# Fitting a helical minibinder to a cyanobacterial mobile element protein

The surface this binder covers is formed mainly by two helices of a mobile element protein from Cyanophyceae. It mixes exposed leucine and isoleucine side chains with acidic and basic ones, and a two-helix binder of 74 residues lies across it.

Target sequence: MPIKNFLSLEEKHYLQNALKKEDRAEVRERILIFLLENDGKNYQEIADFLGCSTRTVAYWAVHGNPNNIESLQNESRKGNYHKATPEYRKLLLKVVDIEPSAFGYEFGRWTGKRLSEHLEKETGIKLSKSQIQRILKKINMSILGQNIV

Starting binder: SLEEIERILLEYEAVLLYLAGILNGLKERIRRDPNDEGAREAYRIIRRIHDRIFREYERIFAMWEAEKRRREAQ

A model of the two together, with the target as the first chain:
Amino acid sequence: MPIKNFLSLEEKHYLQNALKKEDRAEVRERILIFLLENDGKNYQEIADFLGCSTRTVAYWAVHGNPNNIESLQNESRKGNYHKATPEYRKLLLKVVDIEPSAFGYEFGRWTGKRLSEHLEKETGIKLSKSQIQRILKKINMSILGQNIV
Amino acid sequence: SLEEIERILLEYEAVLLYLAGILNGLKERIRRDPNDEGAREAYRIIRRIHDRIFREYERIFAMWEAEKRRREAQ
Repeated sequence: MPIKNFLSLEEKHYLQNALKKEDRAEVRERILIFLLENDGKNYQEIADFLGCSTRTVAYWAVHGNPNNIESLQNESRKGNYHKATPEYRKLLLKVVDIEPSAFGYEFGRWTGKRLSEHLEKETGIKLSKSQIQRILKKINMSILGQNIV
Repeated sequence: SLEEIERILLEYEAVLLYLAGILNGLKERIRRDPNDEGAREAYRIIRRIHDRIFREYERIFAMWEAEKRRREAQ
């Protein structure tokens, strides 16, 4: 039996707002799985509506996090493309060229962690040290090879 | 197209990151030996090249912003 109204009002509003703004078709589909299940639809009804398998619906209903849109994307499409916007990369390139002391820091050189913390302060976007290193490696791949910051 | 502009952005970013690496290495040489005139001269030359390329990158970035805005208005 489907369990109607299992999402809190806050969770439902979060998903509805995300659905309005989301351009990734697969993520929109997965948002709809949660919203349709919340309205009392069973997995077969949802699968029929979306044109996918009941196994796909069951997977996301069980393993997706309705409070975190990024959990709803394909594993192979996760990574820095969506968090490492051209705007973020431009600011990163500016910052690596500026002495940390110009921003009031006492340390003398940038590291991936320090860049991550600074850029979060400037942009509100949190990327991990590993994500920063992946961006730099992607940029470097064809010219600089493997280079550590 | 947006995809073409994004490819060009990545090409400029690769060059700028490469030059930034050279500049950082030269700053380290100057820190270790402030009288290293070769490092200071190289730094000045590479800095000028980097800053010119960065200005061109900013112009291309503005093209990307305009194209992205145009597509979102459709």

All structures and outcomes here are computed, and no experiment backs any statement about binding. Each variant is compared with the parent sequence, meaning the best design up to that point. Residues numbered up to 74 are the binder's, and all higher numbers are the target's.

## L23H and F61V

The binder's Leu23 only grazes the target's Asp97, while Phe61 rests on Pro86, Glu87 and Lys90. What happens with histidine and valine in their places?

Predicted binding is stronger, and this variant becomes the parent sequence. The binder shifts, His23 hydrogen-bonds to Asp97, and Val61 keeps Pro86 and Lys90. Ala20 now meets Asp97, and an unfavorable approach between Asp51 and Asp97 disappears. Better surroundings for that carboxylate may explain the gain, though neither substitution is tested alone.

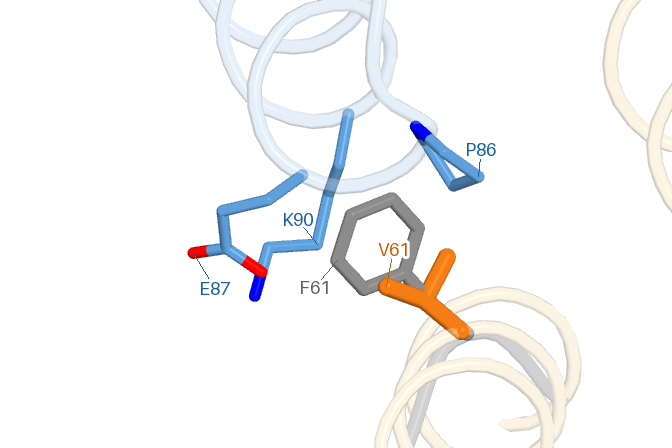
F61V beside the target's Pro86, Glu87 and Lys90, with the old side chain gray, the new one orange and target residues blue. Throughout, dashed lines are the polar contacts of just the one model drawn; the description keeps to bonds found in a majority of the models.

## V61T and E72R

Val61 sits against the target's Pro86 and Lys90, and Glu72 has no lasting partner. How do threonine and arginine compare?

The variant scores far below the parent sequence. Thr61 touches the same residues and Arg72 stays free, so the contacts offer no explanation. A hydroxyl may be unwelcome where a methyl group packed.

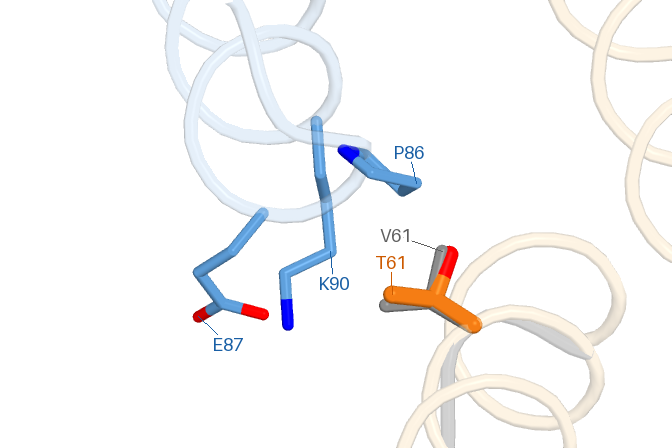
V61T with the target's Pro86, Glu87 and Lys90.

## L9F and Y57G

Leu9 touches the target's Pro86. Tyr57 lies on Lys90 and Leu93 and hydrogen-bonds to the Lys90 backbone. What follows from enlarging the first and removing the second side chain?

The design comes out far behind in the prediction, with no reliable placement on the target. Glycine can supply neither the ring nor its hydrogen bond and tends to destabilize helices, although Phe9 may contribute too.

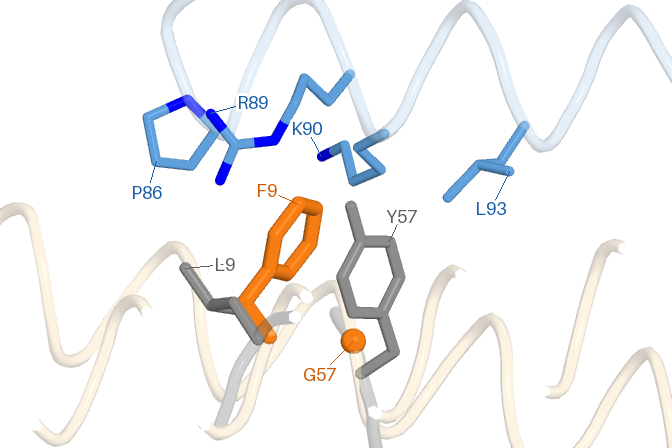
Y57G and L9F near the target's Pro86, Arg89, Lys90 and Leu93.

## R47K and F54W

Arg47 forms a salt bridge with the target's Asp97, and Phe54 nestles among Lys90, Leu93 and Lys94. What do lysine and tryptophan do here?

Predicted binding weakens. Trp54 keeps the same neighbors, but Lys47 has no steady partner. Leu17 also loses Leu136, and Lys27 its salt bridge to Glu99. The larger ring may disturb how the binder sits.

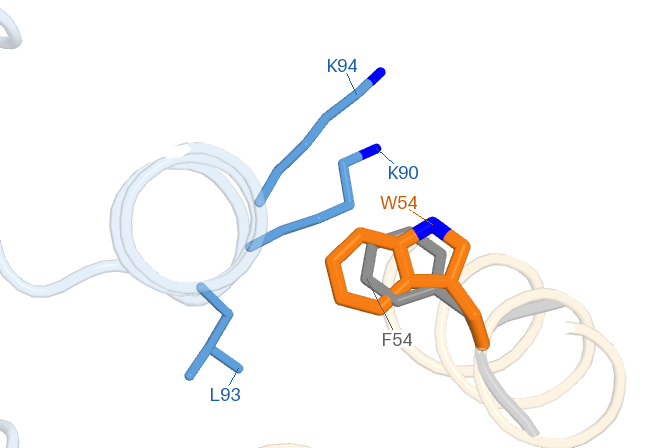
F54W among the target's Lys90, Leu93 and Lys94.

## L17M and Y18W

Leu17 reaches the target's hydrophobic cluster of Leu93, Leu136, Ile139 and Ile148, while Tyr18 contacts Ile143 and Gln146. How does another hydrophobic pair fare?

It scores far below the parent sequence, and the model cannot settle on a bound arrangement. Flexible methionine and bulky tryptophan both alter shape, which may matter more here than hydrophobicity alone.

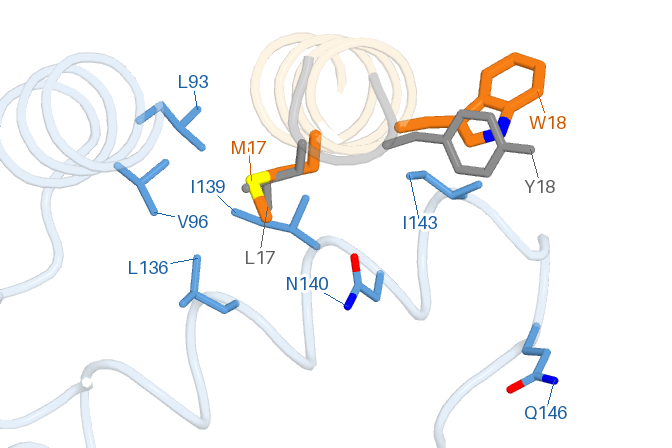
L17M and Y18W facing the target's Leu93, Leu136, Ile139 and Ile143.

## L17I and Q74S

What if Leu17, in that same cluster, becomes its isomer isoleucine, and the unengaged terminal Gln74 becomes serine?

Predicted binding is much weaker. Ile17 keeps Leu93 and Ile139 but loses Leu136 and Ile148, and Ser74 stays unengaged. The binder shifts, gaining a salt bridge from Glu58 to Lys94 but parting Leu10 from Ile139 and Ala20 from Asp97. Branching nearer the backbone probably suits this pocket poorly.

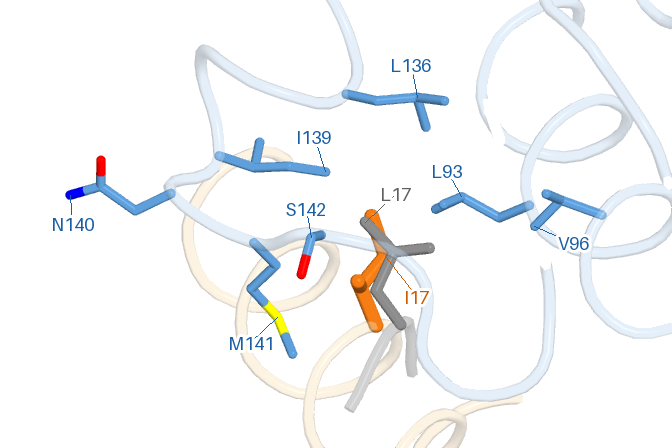
L17I near the target's Leu93, Leu136 and Ile139.

## L10F and L17F

Leu10 lies against the target's Lys138, Ile139 and Ser142, and Leu17 against the hydrophobic cluster. What is the effect of phenylalanine at both?

This variant falls far behind in the prediction. Phe10 contacts Arg89 and Lys138, leaving Ile139 and Ser142, while Phe17 trades Ile148 for Asn140. Glu58 again pairs with Lys94. Flat, rigid rings may fit these spaces less well than leucines.

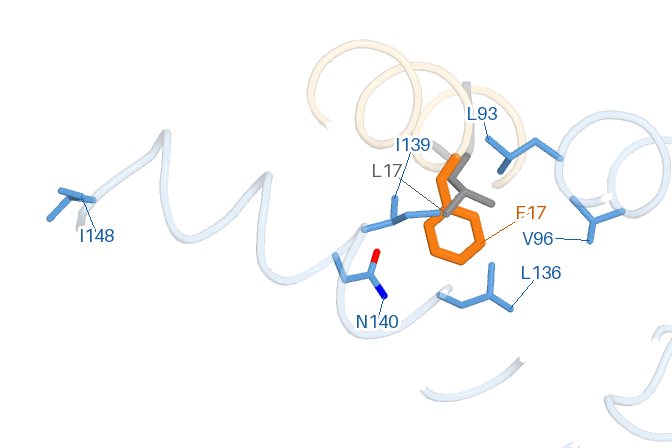
L17F with the target's Leu93, Leu136, Ile139 and Asn140.

## A20E and R47Y

Ala20 packs against the target's Asp97, and Arg47 pairs with its charge. How does the interface respond to glutamate and tyrosine?

Predicted binding drops sharply, and no dependable complex emerges. Adding a negative charge beside Asp97 while removing a positive one probably creates repulsion.

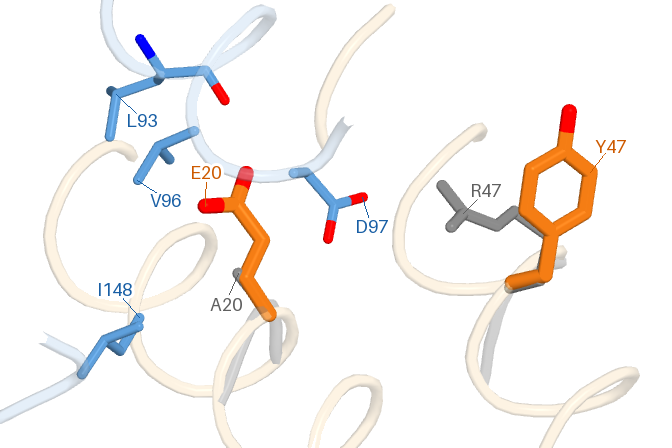
A20E and R47Y near the target's Leu93, Val96 and Asp97.

## F54I and E65K

Phe54 covers the target's Lys90, Leu93 and Lys94, while Glu65 sits near the like-charged Glu87. What comes of isoleucine and lysine?

The pair scores far below the parent sequence, leaving the binder's position uncertain. Lysine should relieve the repulsion, so suspicion falls on isoleucine, which lacks the ring's broad surface.

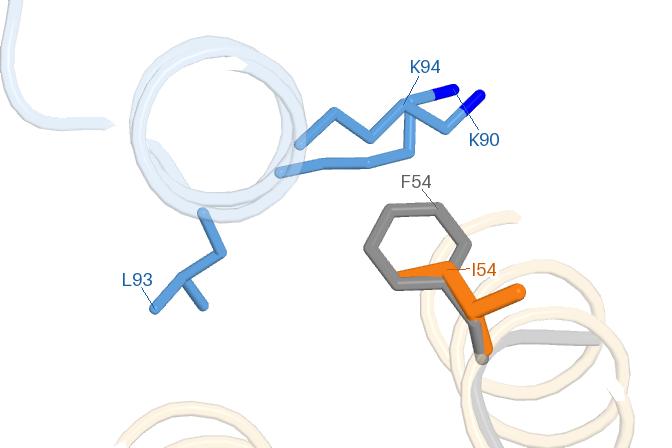
F54I beside the target's Lys90, Leu93 and Lys94.

## L10E and V61Y

Leu10 meets the target's Lys138, Ile139 and Ser142, and Val61 meets Pro86 and Lys90. What happens when they become glutamate and tyrosine?

The variant lands far behind in the prediction, without a trustworthy docked structure. Glutamate could pair with Lys138 but is a poor neighbor for Ile139, and tyrosine restores bulk at 61. Either could be responsible.

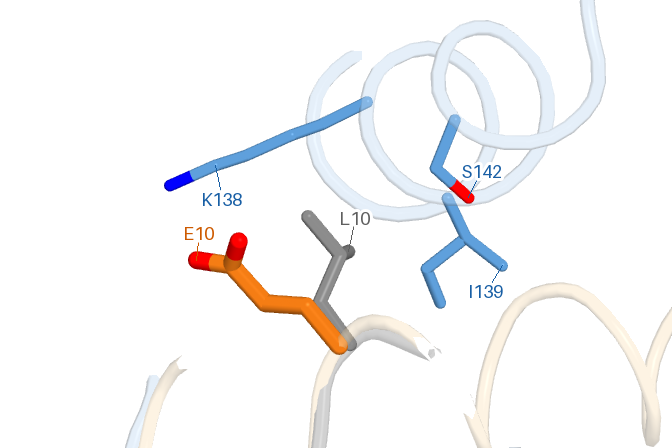
L10E near the target's Lys138, Ile139 and Ser142.

## A14I and N24R

Ala14 touches the target's Ile143, and Asn24 has no regular contact. How do the larger isoleucine and arginine fare?

Predicted binding is far weaker, and the binder finds no convincing position. Alanine may mark a close approach between the helices that isoleucine would crowd, though Arg24 cannot be ruled out.

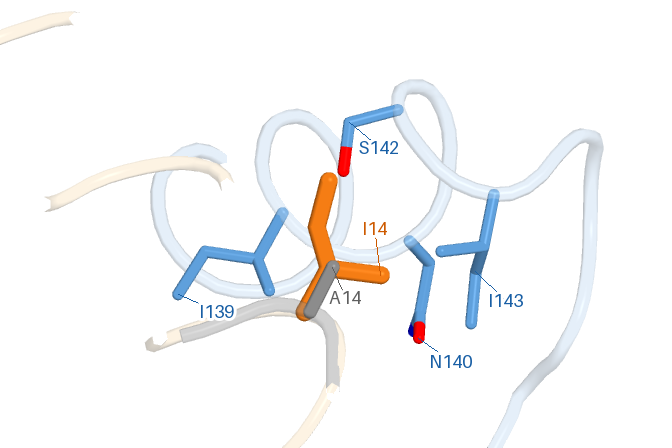
A14I facing the target's Ile139, Asn140, Ser142 and Ile143.

## R47K and E72D

Arg47 is paired with the target's Asp97, and Glu72 is free. What do two charge-preserving substitutions do?

The variant scores about level with the parent sequence, which is retained. Neither new residue holds a target contact, while Glu6 gains a salt bridge to Arg89. The Arg47 bridge seems dispensable, which points toward Trp54 in the earlier R47K variant.

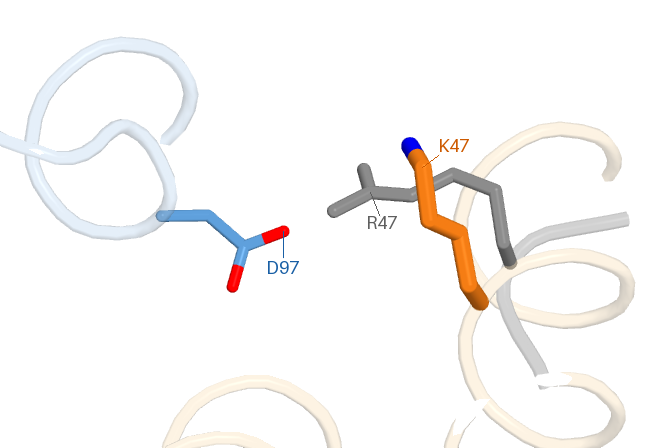
R47K near the target's Asp97.

## E13V and H50K

Glu13 forms a salt bridge with the target's Arg89 and also lies against Leu93 and Ile139. His50 just brushes Asp97. What changes with valine and lysine?

The design scores far below the parent sequence and has no well-defined binding mode. Lysine ought to suit Asp97, so the likelier cause is valine, which lacks glutamate's reach and charge.

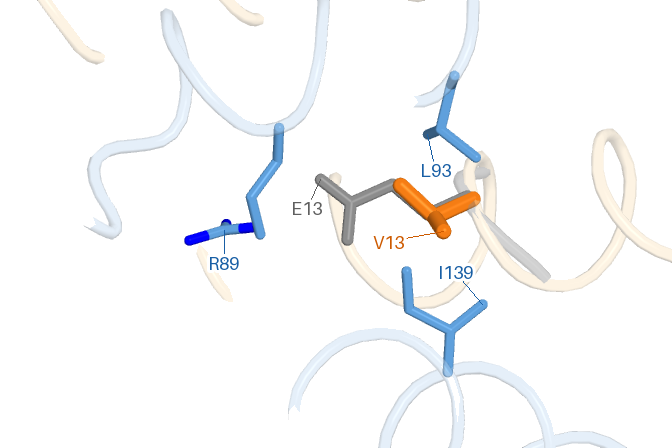
E13V with the target's Arg89, Leu93 and Ile139.

## A14T and E65A

Ala14 rests on the target's Ile143, and Glu65 lies near Glu87. How does a hydroxyl at the first combine with a neutral residue at the second?

The combination comes out behind in the prediction. Thr14 hydrogen-bonds to the Ile139 backbone but loses Ile143, and Ala65 only skims Glu87. Leu17 gains Met141 and Val61 gains Glu87. The new bond may not repay the cost of a branched, polar group at 14.

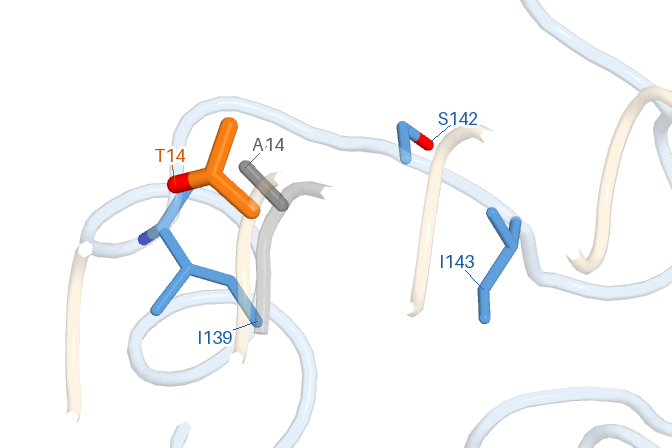
A14T beside the target's Ile139, Ser142 and Ile143.

## K27R and H50R

Lys27 packs against the target's Glu99 and forms a salt bridge with it, while His50 hardly reaches Asp97. What does arginine do at both positions?

This variant scores above the parent sequence and takes its place. Arg27 keeps Glu99 and adds a hydrogen bond to the Asp97 backbone. Arg50 forms a salt bridge with Asp97 and hydrogen-bonds to the Leu93 backbone. Arginine's ability to engage a carboxylate and a backbone carbonyl together probably helps, though the credit cannot be divided.

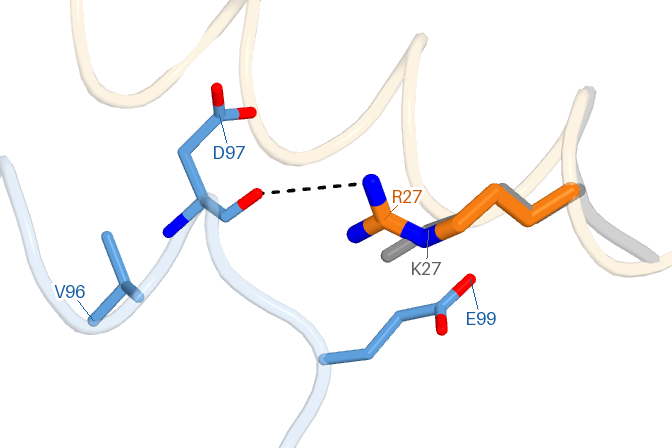
K27R with the target's Val96, Asp97 and Glu99.

## A14I and G21Q

Ala14 now touches the target's Ile139 and Ile143, and Gly21 has no consistent contact. What results from isoleucine and glutamine?

Predicted binding is much weaker. Ile14 trades Ile143 for Ser142, and Gln21 grazes Asn140. Arg27 gains a salt bridge to Asp97, but Tyr57 loses its backbone hydrogen bond. Crowding at 14 would fit all three variants there, although each carries a second substitution.

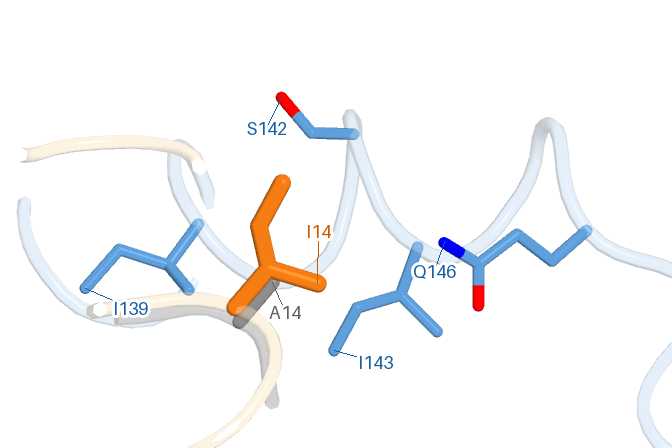
A14I near the target's Ile139, Ser142, Ile143 and Gln146.

## E13K and R27G

Glu13 pairs with the target's Arg89, while Arg27 holds Glu99 and the Asp97 backbone. How does the binder fare with lysine and glycine?

It comes out far behind in the prediction, and its placement becomes unreliable. Lys13 would probably repel Arg89, and Gly27 has no side chain to offer Glu99.

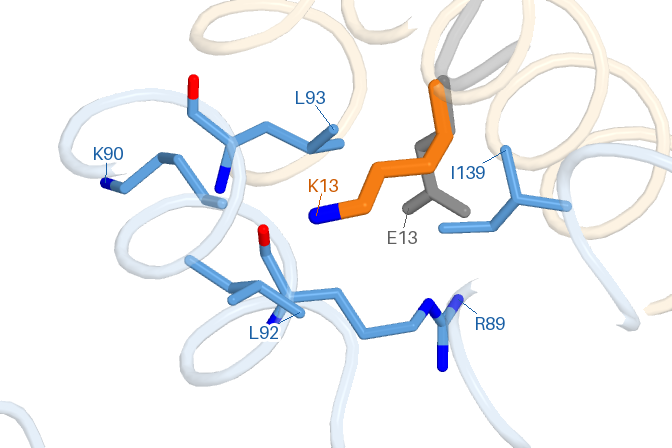
E13K facing the target's Arg89, Leu93 and Ile139.

## N35D and Y43E

Neither Asn35, in the binder's loop, nor Tyr43, in its second helix, steadily touches the target. What happens when both become acidic?

Predicted binding is stronger, making this the new parent sequence. Both positions remain out of contact. Elsewhere, Asn24 hydrogen-bonds to the Val96 backbone, and Arg31 takes over the Glu99 salt bridge from Arg27. Any effect appears indirect, and the contacts do not reveal its cause.

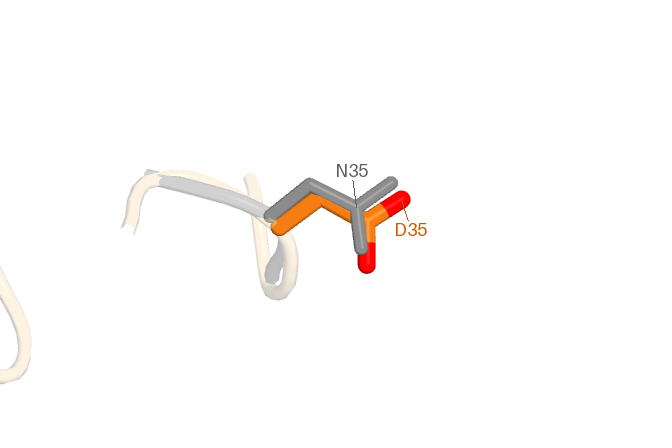
N35D, with no target residue close enough to be drawn.

## V15M and R27Y

Val15 has no stable target contact, while Arg27 lies against Glu99 and hydrogen-bonds to the Asp97 backbone. How do methionine and tyrosine compare?

The variant scores below the parent sequence. Met15 remains out of contact, and Tyr27 keeps the packing but loses the hydrogen bond. That loss, along with the positive charge beside an acidic patch, is the likely reason.

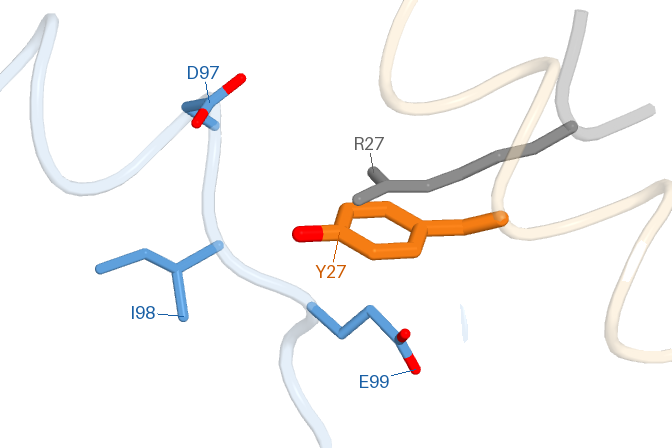
R27Y beside the target's Asp97, Ile98 and Glu99.

## What does this target want from a binder?

The best design carries L23H, F61V, K27R, H50R, N35D and Y43E. It scores far above the starting binder, with a confidently modelled interface.

Final binder: SLEEIERILLEYEAVLLYLAGIHNGLRERIRRDPDDEGAREAERIIRRIRDRIFREYERIVAMWEAEKRRREAQ

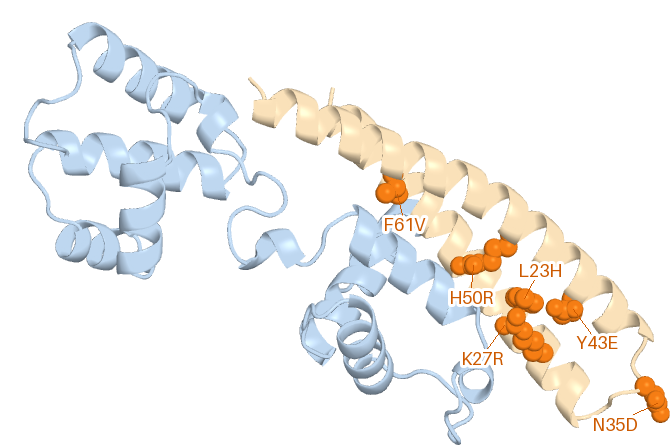
The final complex, with the target pale blue, the binder pale orange and side chains that differ from the start as orange spheres.

The predictions favor closely fitted side chains over the target's Leu93, Leu136, Ile139 and Ile143: leucine at binder positions 10 and 17, and a small alanine at 14. Along the target helix running from Pro86 to Lys94, they favor Phe54, Tyr57 and a compact, nonpolar Val61, with Glu13 answering Arg89.

Around the target's Asp97 and Glu99, they favor hydrogen-bond donors and positive charge, supplied by His23, Asn24, Arg27, Arg31 and Arg50, with Ala20 close by. The acidic pair at 35 and 43 is favored without any direct contact.

The predictions disfavor reshaping the hydrophobic contacts, enlarging position 14, placing an acid beside Asp97 and giving up the Arg89 salt bridge. Because every variant carries two substitutions, these preferences for individual positions remain inferences.